# Editing a nanobody against a GNAT family acetyltransferase

The target is a GNAT family N-acetyltransferase from Bacillales.

Target sequence: MRKNYEIKVAETAEEIREALRLRNDVFVKEQKLFPQSDQDEHDEKAIFINAWSKKADRLAGTVRCYEDPEKSGIWWGGRLAVEEQFRIKGVGVYLIRAAVDEVTKQKAARFLATVQKENIRLFSKLGWVPCGEGLLMYGVPHQTMEMKLYEQAKAT

Starting nanobody, numbered sequentially rather than by an antibody scheme: QVQLVESGGGLVQAGGSLRLSCAASGSTFSKYDMGWYRQAPGKQRDFLAVISPAGTTNYADSVKGRFTISRDNAKNTAYLQMNSLKVEDTAVYYCAAQDPAYPGSQYWGQGTQVTVSS

Folding the sequences together gives this model.
Amino acid sequence: MRKNYEIKVAETAEEIREALRLRNDVFVKEQKLFPQSDQDEHDEKAIFINAWSKKADRLAGTVRCYEDPEKSGIWWGGRLAVEEQFRIKGVGVYLIRAAVDEVTKQKAARFLATVQKENIRLFSKLGWVPCGEGLLMYGVPHQTMEMKLYEQAKAT
Amino acid sequence: QVQLVESGGGLVQAGGSLRLSCAASGSTFSKYDMGWYRQAPGKQRDFLAVISPAGTTNYADSVKGRFTISRDNAKNTAYLQMNSLKVEDTAVYYCAAQDPAYPGSQYWGQGTQVTVSS
Repeated sequence: MRKNYEIKVAETAEEIREALRLRNDVFVKEQKLFPQSDQDEHDEKAIFINAWSKKADRLAGTVRCYEDPEKSGIWWGGRLAVEEQFRIKGVGVYLIRAAVDEVTKQKAARFLATVQKENIRLFSKLGWVPCGEGLLMYGVPHQTMEMKLYEQAKAT
Repeated sequence: QVQLVESGGGLVQAGGSLRLSCAASGSTFSKYDMGWYRQAPGKQRDFLAVISPAGTTNYADSVKGRFTISRDNAKNTAYLQMNSLKVEDTAVYYCAAQDPAYPGSQYWGQGTQVTVSS
């Protein structure tokens, strides 16, 4: 139960601009992973998923997913950004799960992500598995990971 | 598509140095992250170093301070300078190329043997 957050696909240009602003704050200003902008060609056709804090009345986090432009049915998740004050509130988990639900709705055959080293343990706990030898976005170590979309759960 | 060919491997005494080269052909070299890995007999392939198109570098802790990755975009070549070599550095060394925009497409060279004798 996550009554304090609304998790939605971004539908307006303003909602997408808010997601891109948060990504800039996290990946460019805070982490300095990119010198000027973390935007790339995939943003044009990506599905953005935003987490809105009802209590704070603002964007708490965002994630994107997009279909590989050359490998039909292969989808990529990434650019998971959570504002600092929301990082211990489970927002990242809500966004990752919403991304899995969205690509399943899109009938993806496979769902992959390039995951920074410090996040591999979190993704593993959520059921993602290492997939291949990940290199390496912009000189920073990453691991490619996969969520098995159609595997039947054994117990609940 | 890109083809990668490593060279510069060989036999060296402990404490010595080698410089590996990775020549790229077939595609625009300047857009790739270039990396070096190694694999010793009976072990998994280990990450060593990466250099981005912009020149940002990262190293495995085991080689920091001894190994230096570099690139020359005019020659379509990446390099690994290996100093203060140890017997445990003995392995096949592989070059890799990654377009950051297409994480599912990673290219590998055939490898070059480095043997460090005591």

Every structure and outcome here comes from computation, not from measurement.

## 1. Ala54Tyr/Thr56Val

True or false: Ala54Tyr/Thr56Val makes the nanobody a weaker binder. False, it is predicted to bind more strongly, and it becomes the parent sequence.

The starting design has no reliable placement on the target. With these CDR2 edits, Tyr54 rests against the target's Phe34 and Pro35, while Val56 grazes its Lys32, Leu33, Tyr138 and Gly139. Added hydrophobic surface plausibly suits these largely nonpolar loops, though this variant cannot separate the two edits.

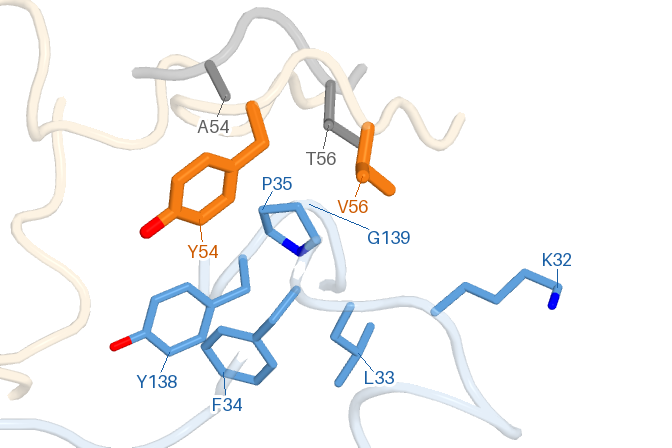
Ala54Tyr/Thr56Val near the target's Leu33, Phe34, Pro35 and Tyr138, with old side chains gray, new ones orange and target residues blue. Dashes in these pictures mark polar contacts in a single prediction; some don't hold up in repeat predictions, and the text doesn't count them.

## 2. Pro103Phe

Does Pro103Phe strengthen or weaken the complex? It weakens the modelled complex sharply.

In CDR3, Pro103 sits against the target's Trp76 and Thr114. With phenylalanine, no dependable binding mode emerges. The larger ring may not fit, and the loop may miss proline's rigidity.

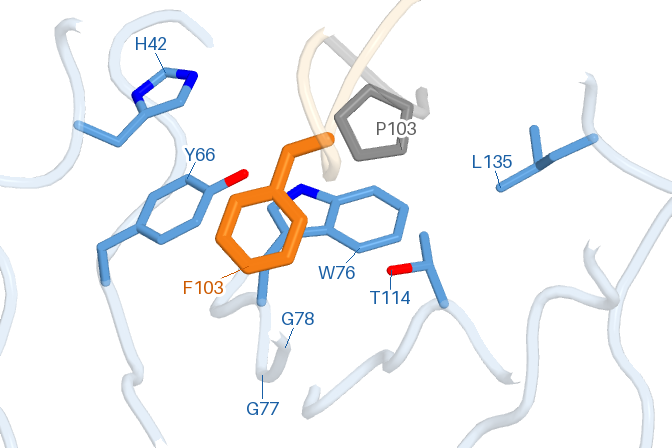
Pro103Phe laid onto the parent's pose, near the target's Tyr66, Trp76 and Thr114.

## 3. Asn58His

Is Asn58His an improvement or a regression over the parent sequence? A regression in predicted binding.

Asn58, in CDR2, hydrogen-bonds to the backbone of the target's Gly139. With histidine, the nanobody's placement becomes uncertain. Histidine can form hydrogen bonds too, but its ring may be too bulky to make this one.

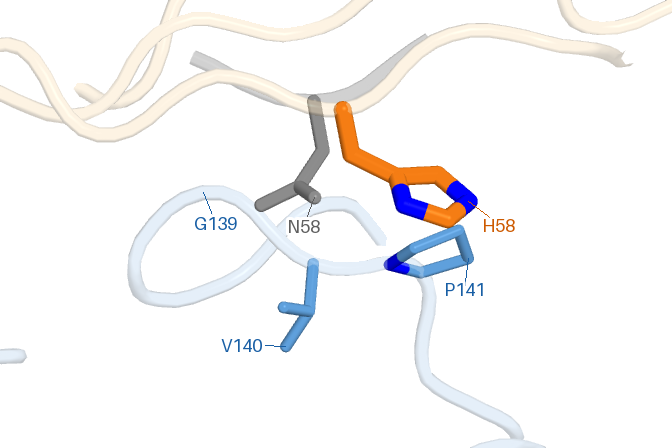
Asn58His beside the target's Gly139, Val140 and Pro141.

## 4. Gly35Ile/Tyr102Thr

True or false: Gly35Ile/Tyr102Thr weakens binding. True, predicted binding falls steeply.

Gly35 in CDR1 just brushes the target's Leu136. Tyr102 in CDR3 lies against the target's helical Glu41 and His42, hydrogen-bonding to the glutamate. The variant has no settled pose. Threonine probably lacks tyrosine's reach, and isoleucine may crowd a spot that held no side chain, so either could be responsible.

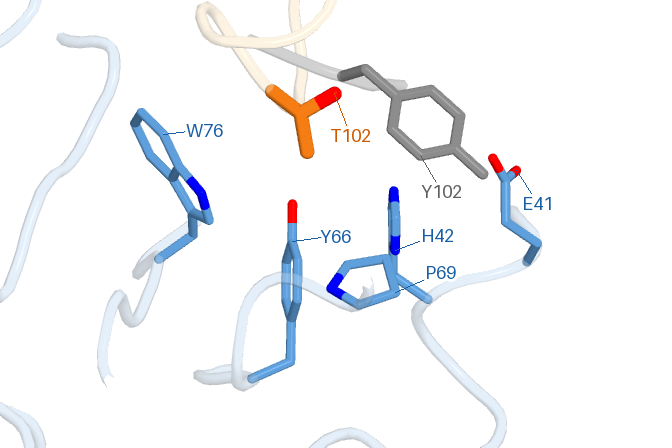
Tyr102Thr near the target's Glu41 and His42.

## 5. Pro100Met

Does Pro100Met strengthen or weaken the complex? The prediction is a much weaker complex.

Pro100 in CDR3 nestles against the target's Met137 and Tyr138, whereas the methionine variant cannot be placed reliably. Both residues are nonpolar, which suggests that proline's compact shape or backbone constraint matters here.

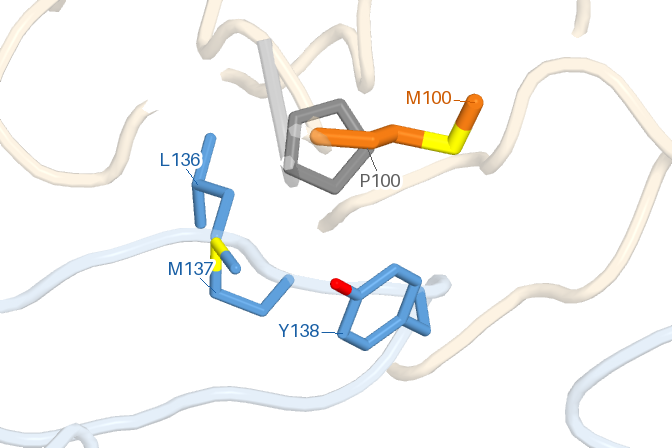
Pro100Met beside the target's Leu136, Met137 and Tyr138.

## 6. Tyr54Val

For binding, is Tyr54Val an improvement or a regression? A regression, as modelled.

Tyr54 covers the target's Phe34 and Pro35, but valine only skims Pro35. This edit isolates position 54, and suggests that a broad aromatic face serves this loop better than a small hydrophobic group.

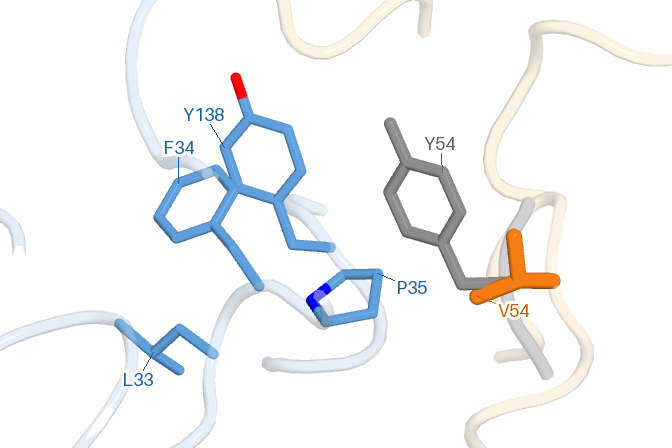
Tyr54Val near the target's Phe34 and Pro35.

## 7. Ser52Asn/Ala96Glu

True or false: Ser52Asn/Ala96Glu makes a weaker binder. True, and the predicted loss is large.

Ser52 in CDR2 tucks against the target's Tyr138, and Ala96 at the base of CDR3 lightly touches its Leu136. After the edits, no clear docking arrangement remains. Both side chains grow, and glutamate may bury a charge near a leucine, but their separate effects are unknown.

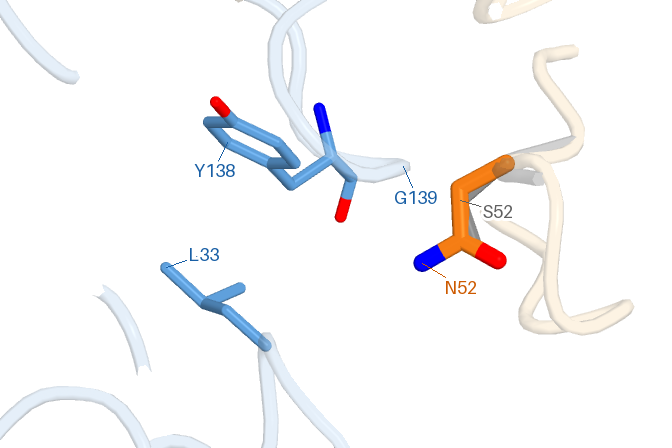
Ser52Asn laid onto the parent's pose, near the target's Leu33, Tyr138 and Gly139.

## 8. Gln98Asn

Does Gln98Asn strengthen or weaken the complex? It strengthens the predicted complex and is carried forward.

This CDR3 position contacts the target's Leu136 with either amide, so the changes lie elsewhere. The nanobody's Val50 now meets the target's Val140, Pro100 gains a backbone hydrogen bond to target His42, and Tyr102 leans on target Glu70. Meanwhile, Pro100, Tyr102 and Pro103 lose their respective links to the target's Met137, Glu41 and Thr114. The shorter side chain may let CDR3 settle differently, but this trade does not clearly explain the gain.

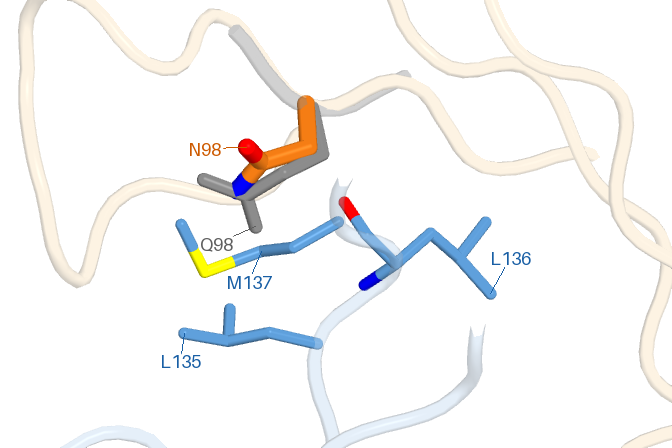
Gln98Asn beside the target's Leu135, Leu136 and Met137.

## 9. Val56Leu/Ala101Gly

Is Val56Leu/Ala101Gly an improvement or a regression? A major regression in computed binding.

Val56 has only glancing contact with the target loops around Leu33 and Gly139, as does CDR3's Ala101 with the target's Glu41, His42 and Pro69. Even so, the variant loses a well-defined pose. Leucine may fit poorly, or glycine may loosen CDR3.

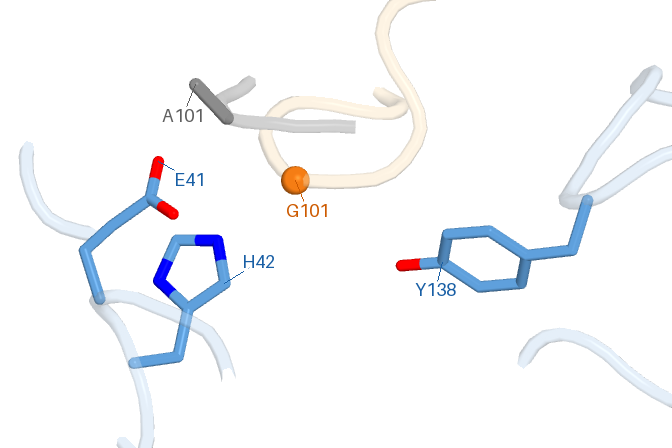
Ala101Gly laid onto the parent's pose, near the target's Glu41, His42 and Tyr138.

## 10. Ser105Met

True or false: Ser105Met weakens binding. True, the variant is expected to bind far more weakly.

Ser105 in CDR3 only grazes the target's Lys71 and Leu135, yet methionine leaves the binding mode unresolved. Such faint contacts do not explain so large a loss.

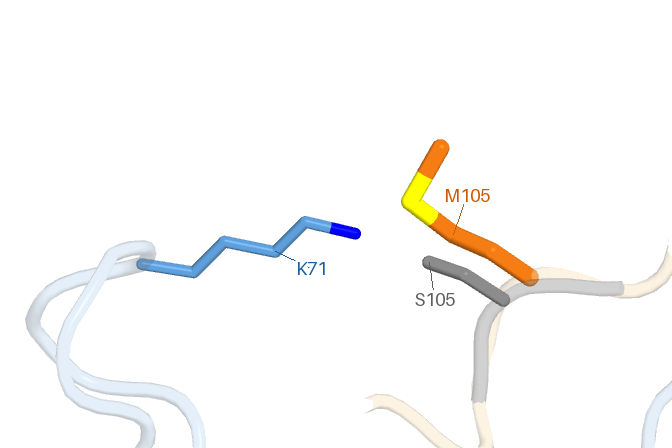
Ser105Met near the target's Lys71.

## 11. Ser105Arg

Does Ser105Arg strengthen or weaken the complex? It weakens it greatly in the prediction.

In place of serine's light touches, arginine forms a salt bridge with the target's Glu70. The nanobody's Asp33 and Asn98 gain hydrogen bonds to the target backbone at Met137 and Leu136, and Tyr102 regains its bond to target Glu41. However, the contacts with the target's Val140, His42 and Glu70 that arrived with Gln98Asn disappear.

A new salt bridge is no guarantee of a better interface. Taken with methionine, this suggests that long side chains at 105 disturb how CDR3 sits.

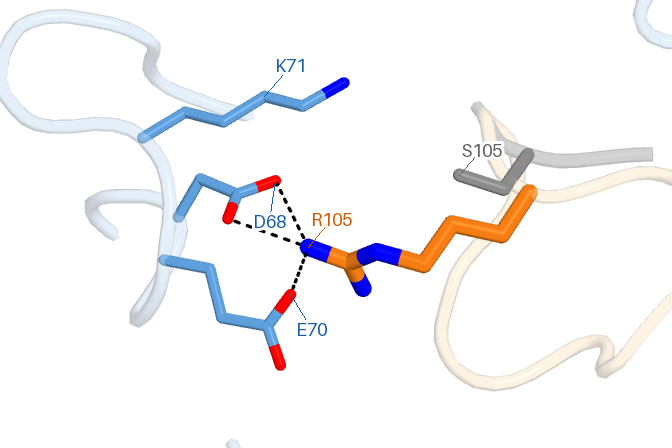
Ser105Arg near the target's Asp68, Glu70 and Lys71.

## 12. Asn58Thr/Ser105Asn

Is Asn58Thr/Ser105Asn an improvement or a regression over the parent sequence? A predicted improvement, so both edits are kept.

Thr58 preserves the hydrogen bond to the target's Gly139 backbone and adds contact with its Pro141, as suits a residue with both a hydroxyl and a methyl group. Asn105 gives up serine's faint contacts and makes no lasting ones.

Elsewhere, the nanobody's Val56 closes onto target Gly139, Asn98 bonds to the target's Leu136 backbone, and Pro100 returns to target Met137. Pro100, Tyr102 and Pro103 lose their respective links to the target's His42, Glu70 and Tyr66. Thr58 offers the more visible explanation, but neither edit is tested alone.

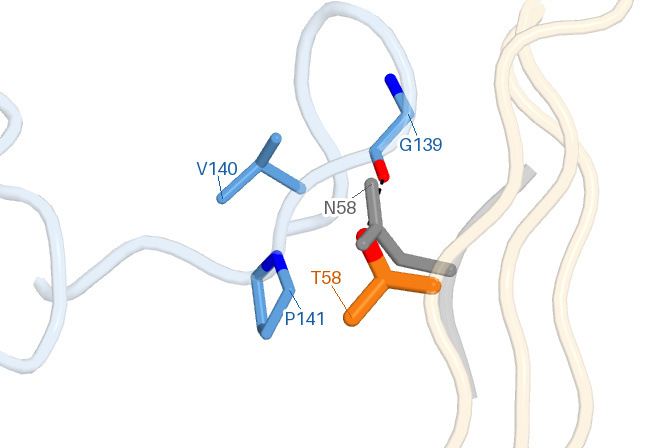
Asn58Thr beside the target's Gly139, Val140 and Pro141.

## 13. Val56Asn/Pro100Tyr

True or false: Val56Asn/Pro100Tyr makes a weaker binder. True, by a wide margin in the modelling.

Val56 fits against the target's Leu33 and Gly139, and Pro100 against its Met137 and Tyr138. The variant has no trustworthy placement. Asparagine brings polarity to a nonpolar contact, while tyrosine replaces a proline that methionine also failed to stand in for. Either could do the damage.

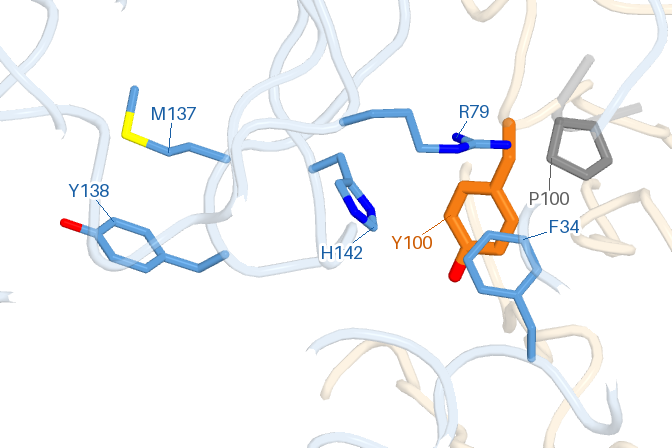
Pro100Tyr near the target's Phe34, Met137 and Tyr138.

## 14. Val50Leu/Thr57Tyr

Does Val50Leu/Thr57Tyr strengthen or weaken the complex? It leaves the computed complex much weaker.

In CDR2, Val50 sits against the target's Leu136, Gly139 and Val140, while Thr57 just reaches Gly139. With both enlarged, the pose becomes uncertain. Leucine may overfill a snug site, although tyrosine could also contribute.

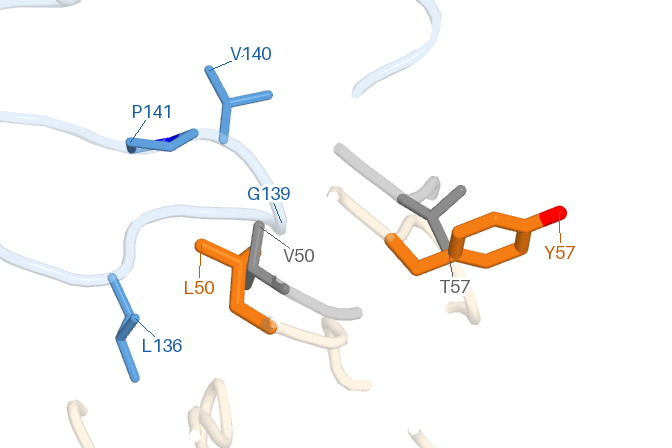
Val50Leu/Thr57Tyr near the target's Leu136, Gly139, Val140 and Pro141.

## 15. Ala101Arg

Is Ala101Arg an improvement or a regression? An improvement in predicted binding, and the edit stays.

Alanine and arginine both make a backbone hydrogen bond to the target's His42. Positive charge might suit the neighborhood of the target's Glu41, but no salt bridge appears, so the contacts leave the gain unexplained.

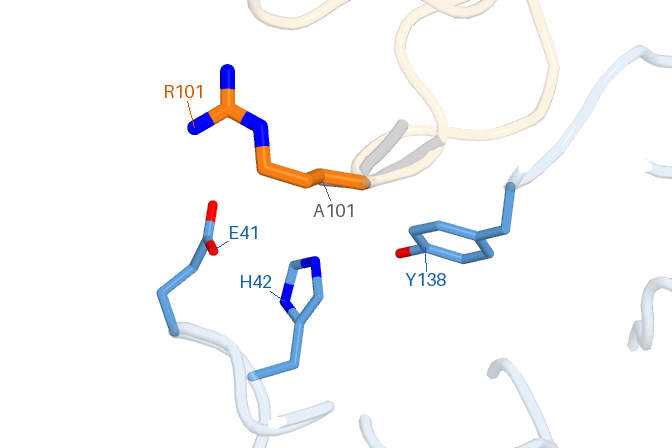
Ala101Arg near the target's Glu41, His42 and Tyr138.

## What this target wants

The best design carries Ala54Tyr/Thr56Val/Asn58Thr/Gln98Asn/Ala101Arg/Ser105Asn. It is predicted to bind far better than the start, with a confidently modelled interface.

Final sequence: QVQLVESGGGLVQAGGSLRLSCAASGSTFSKYDMGWYRQAPGKQRDFLAVISPYGVTTYADSVKGRFTISRDNAKNTAYLQMNSLKVEDTAVYYCAANDPRYPGNQYWGQGTQVTVSS

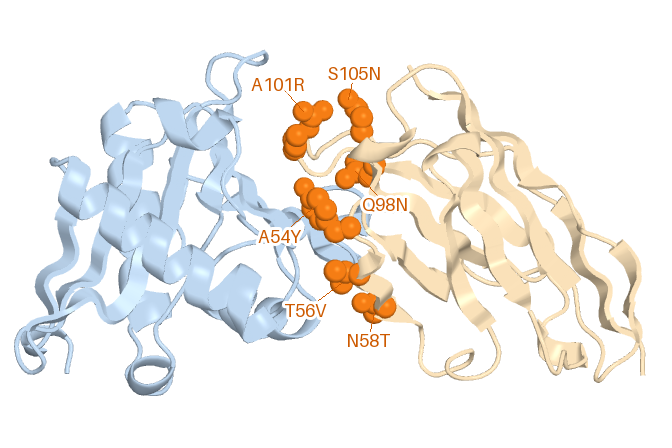
The whole final complex, with the target pale blue, the nanobody pale orange and side chains that differ from the start as orange spheres.

The predictions favor gripping the target's stretch from Leu135 to Pro141. The nanobody's Asp33, Thr58, Asn98 and Gln106 hydrogen-bond to its backbone, while Tyr37, Phe47 and Val50 gather around its Leu136. Nearby, the nanobody's Trp108 bonds to target Glu133.

In CDR2, the predictions favor an aromatic at 54 for the target's Phe34 and Pro35, and a small hydrogen-bonding residue at 58. Compact residues at 50, 52 and 56 also look preferable, though that evidence comes from paired edits.

In CDR3, they favor a short amide at 98 and prolines at 100 and 103, which meet the target's Tyr138 and Trp76 respectively. Arg101 and Tyr102 engage the target's helix at Glu41 and His42.

The edits they disfavor include replacing either proline, shrinking Tyr54, putting histidine at 58 and placing a long side chain at 105, even one that forms a salt bridge.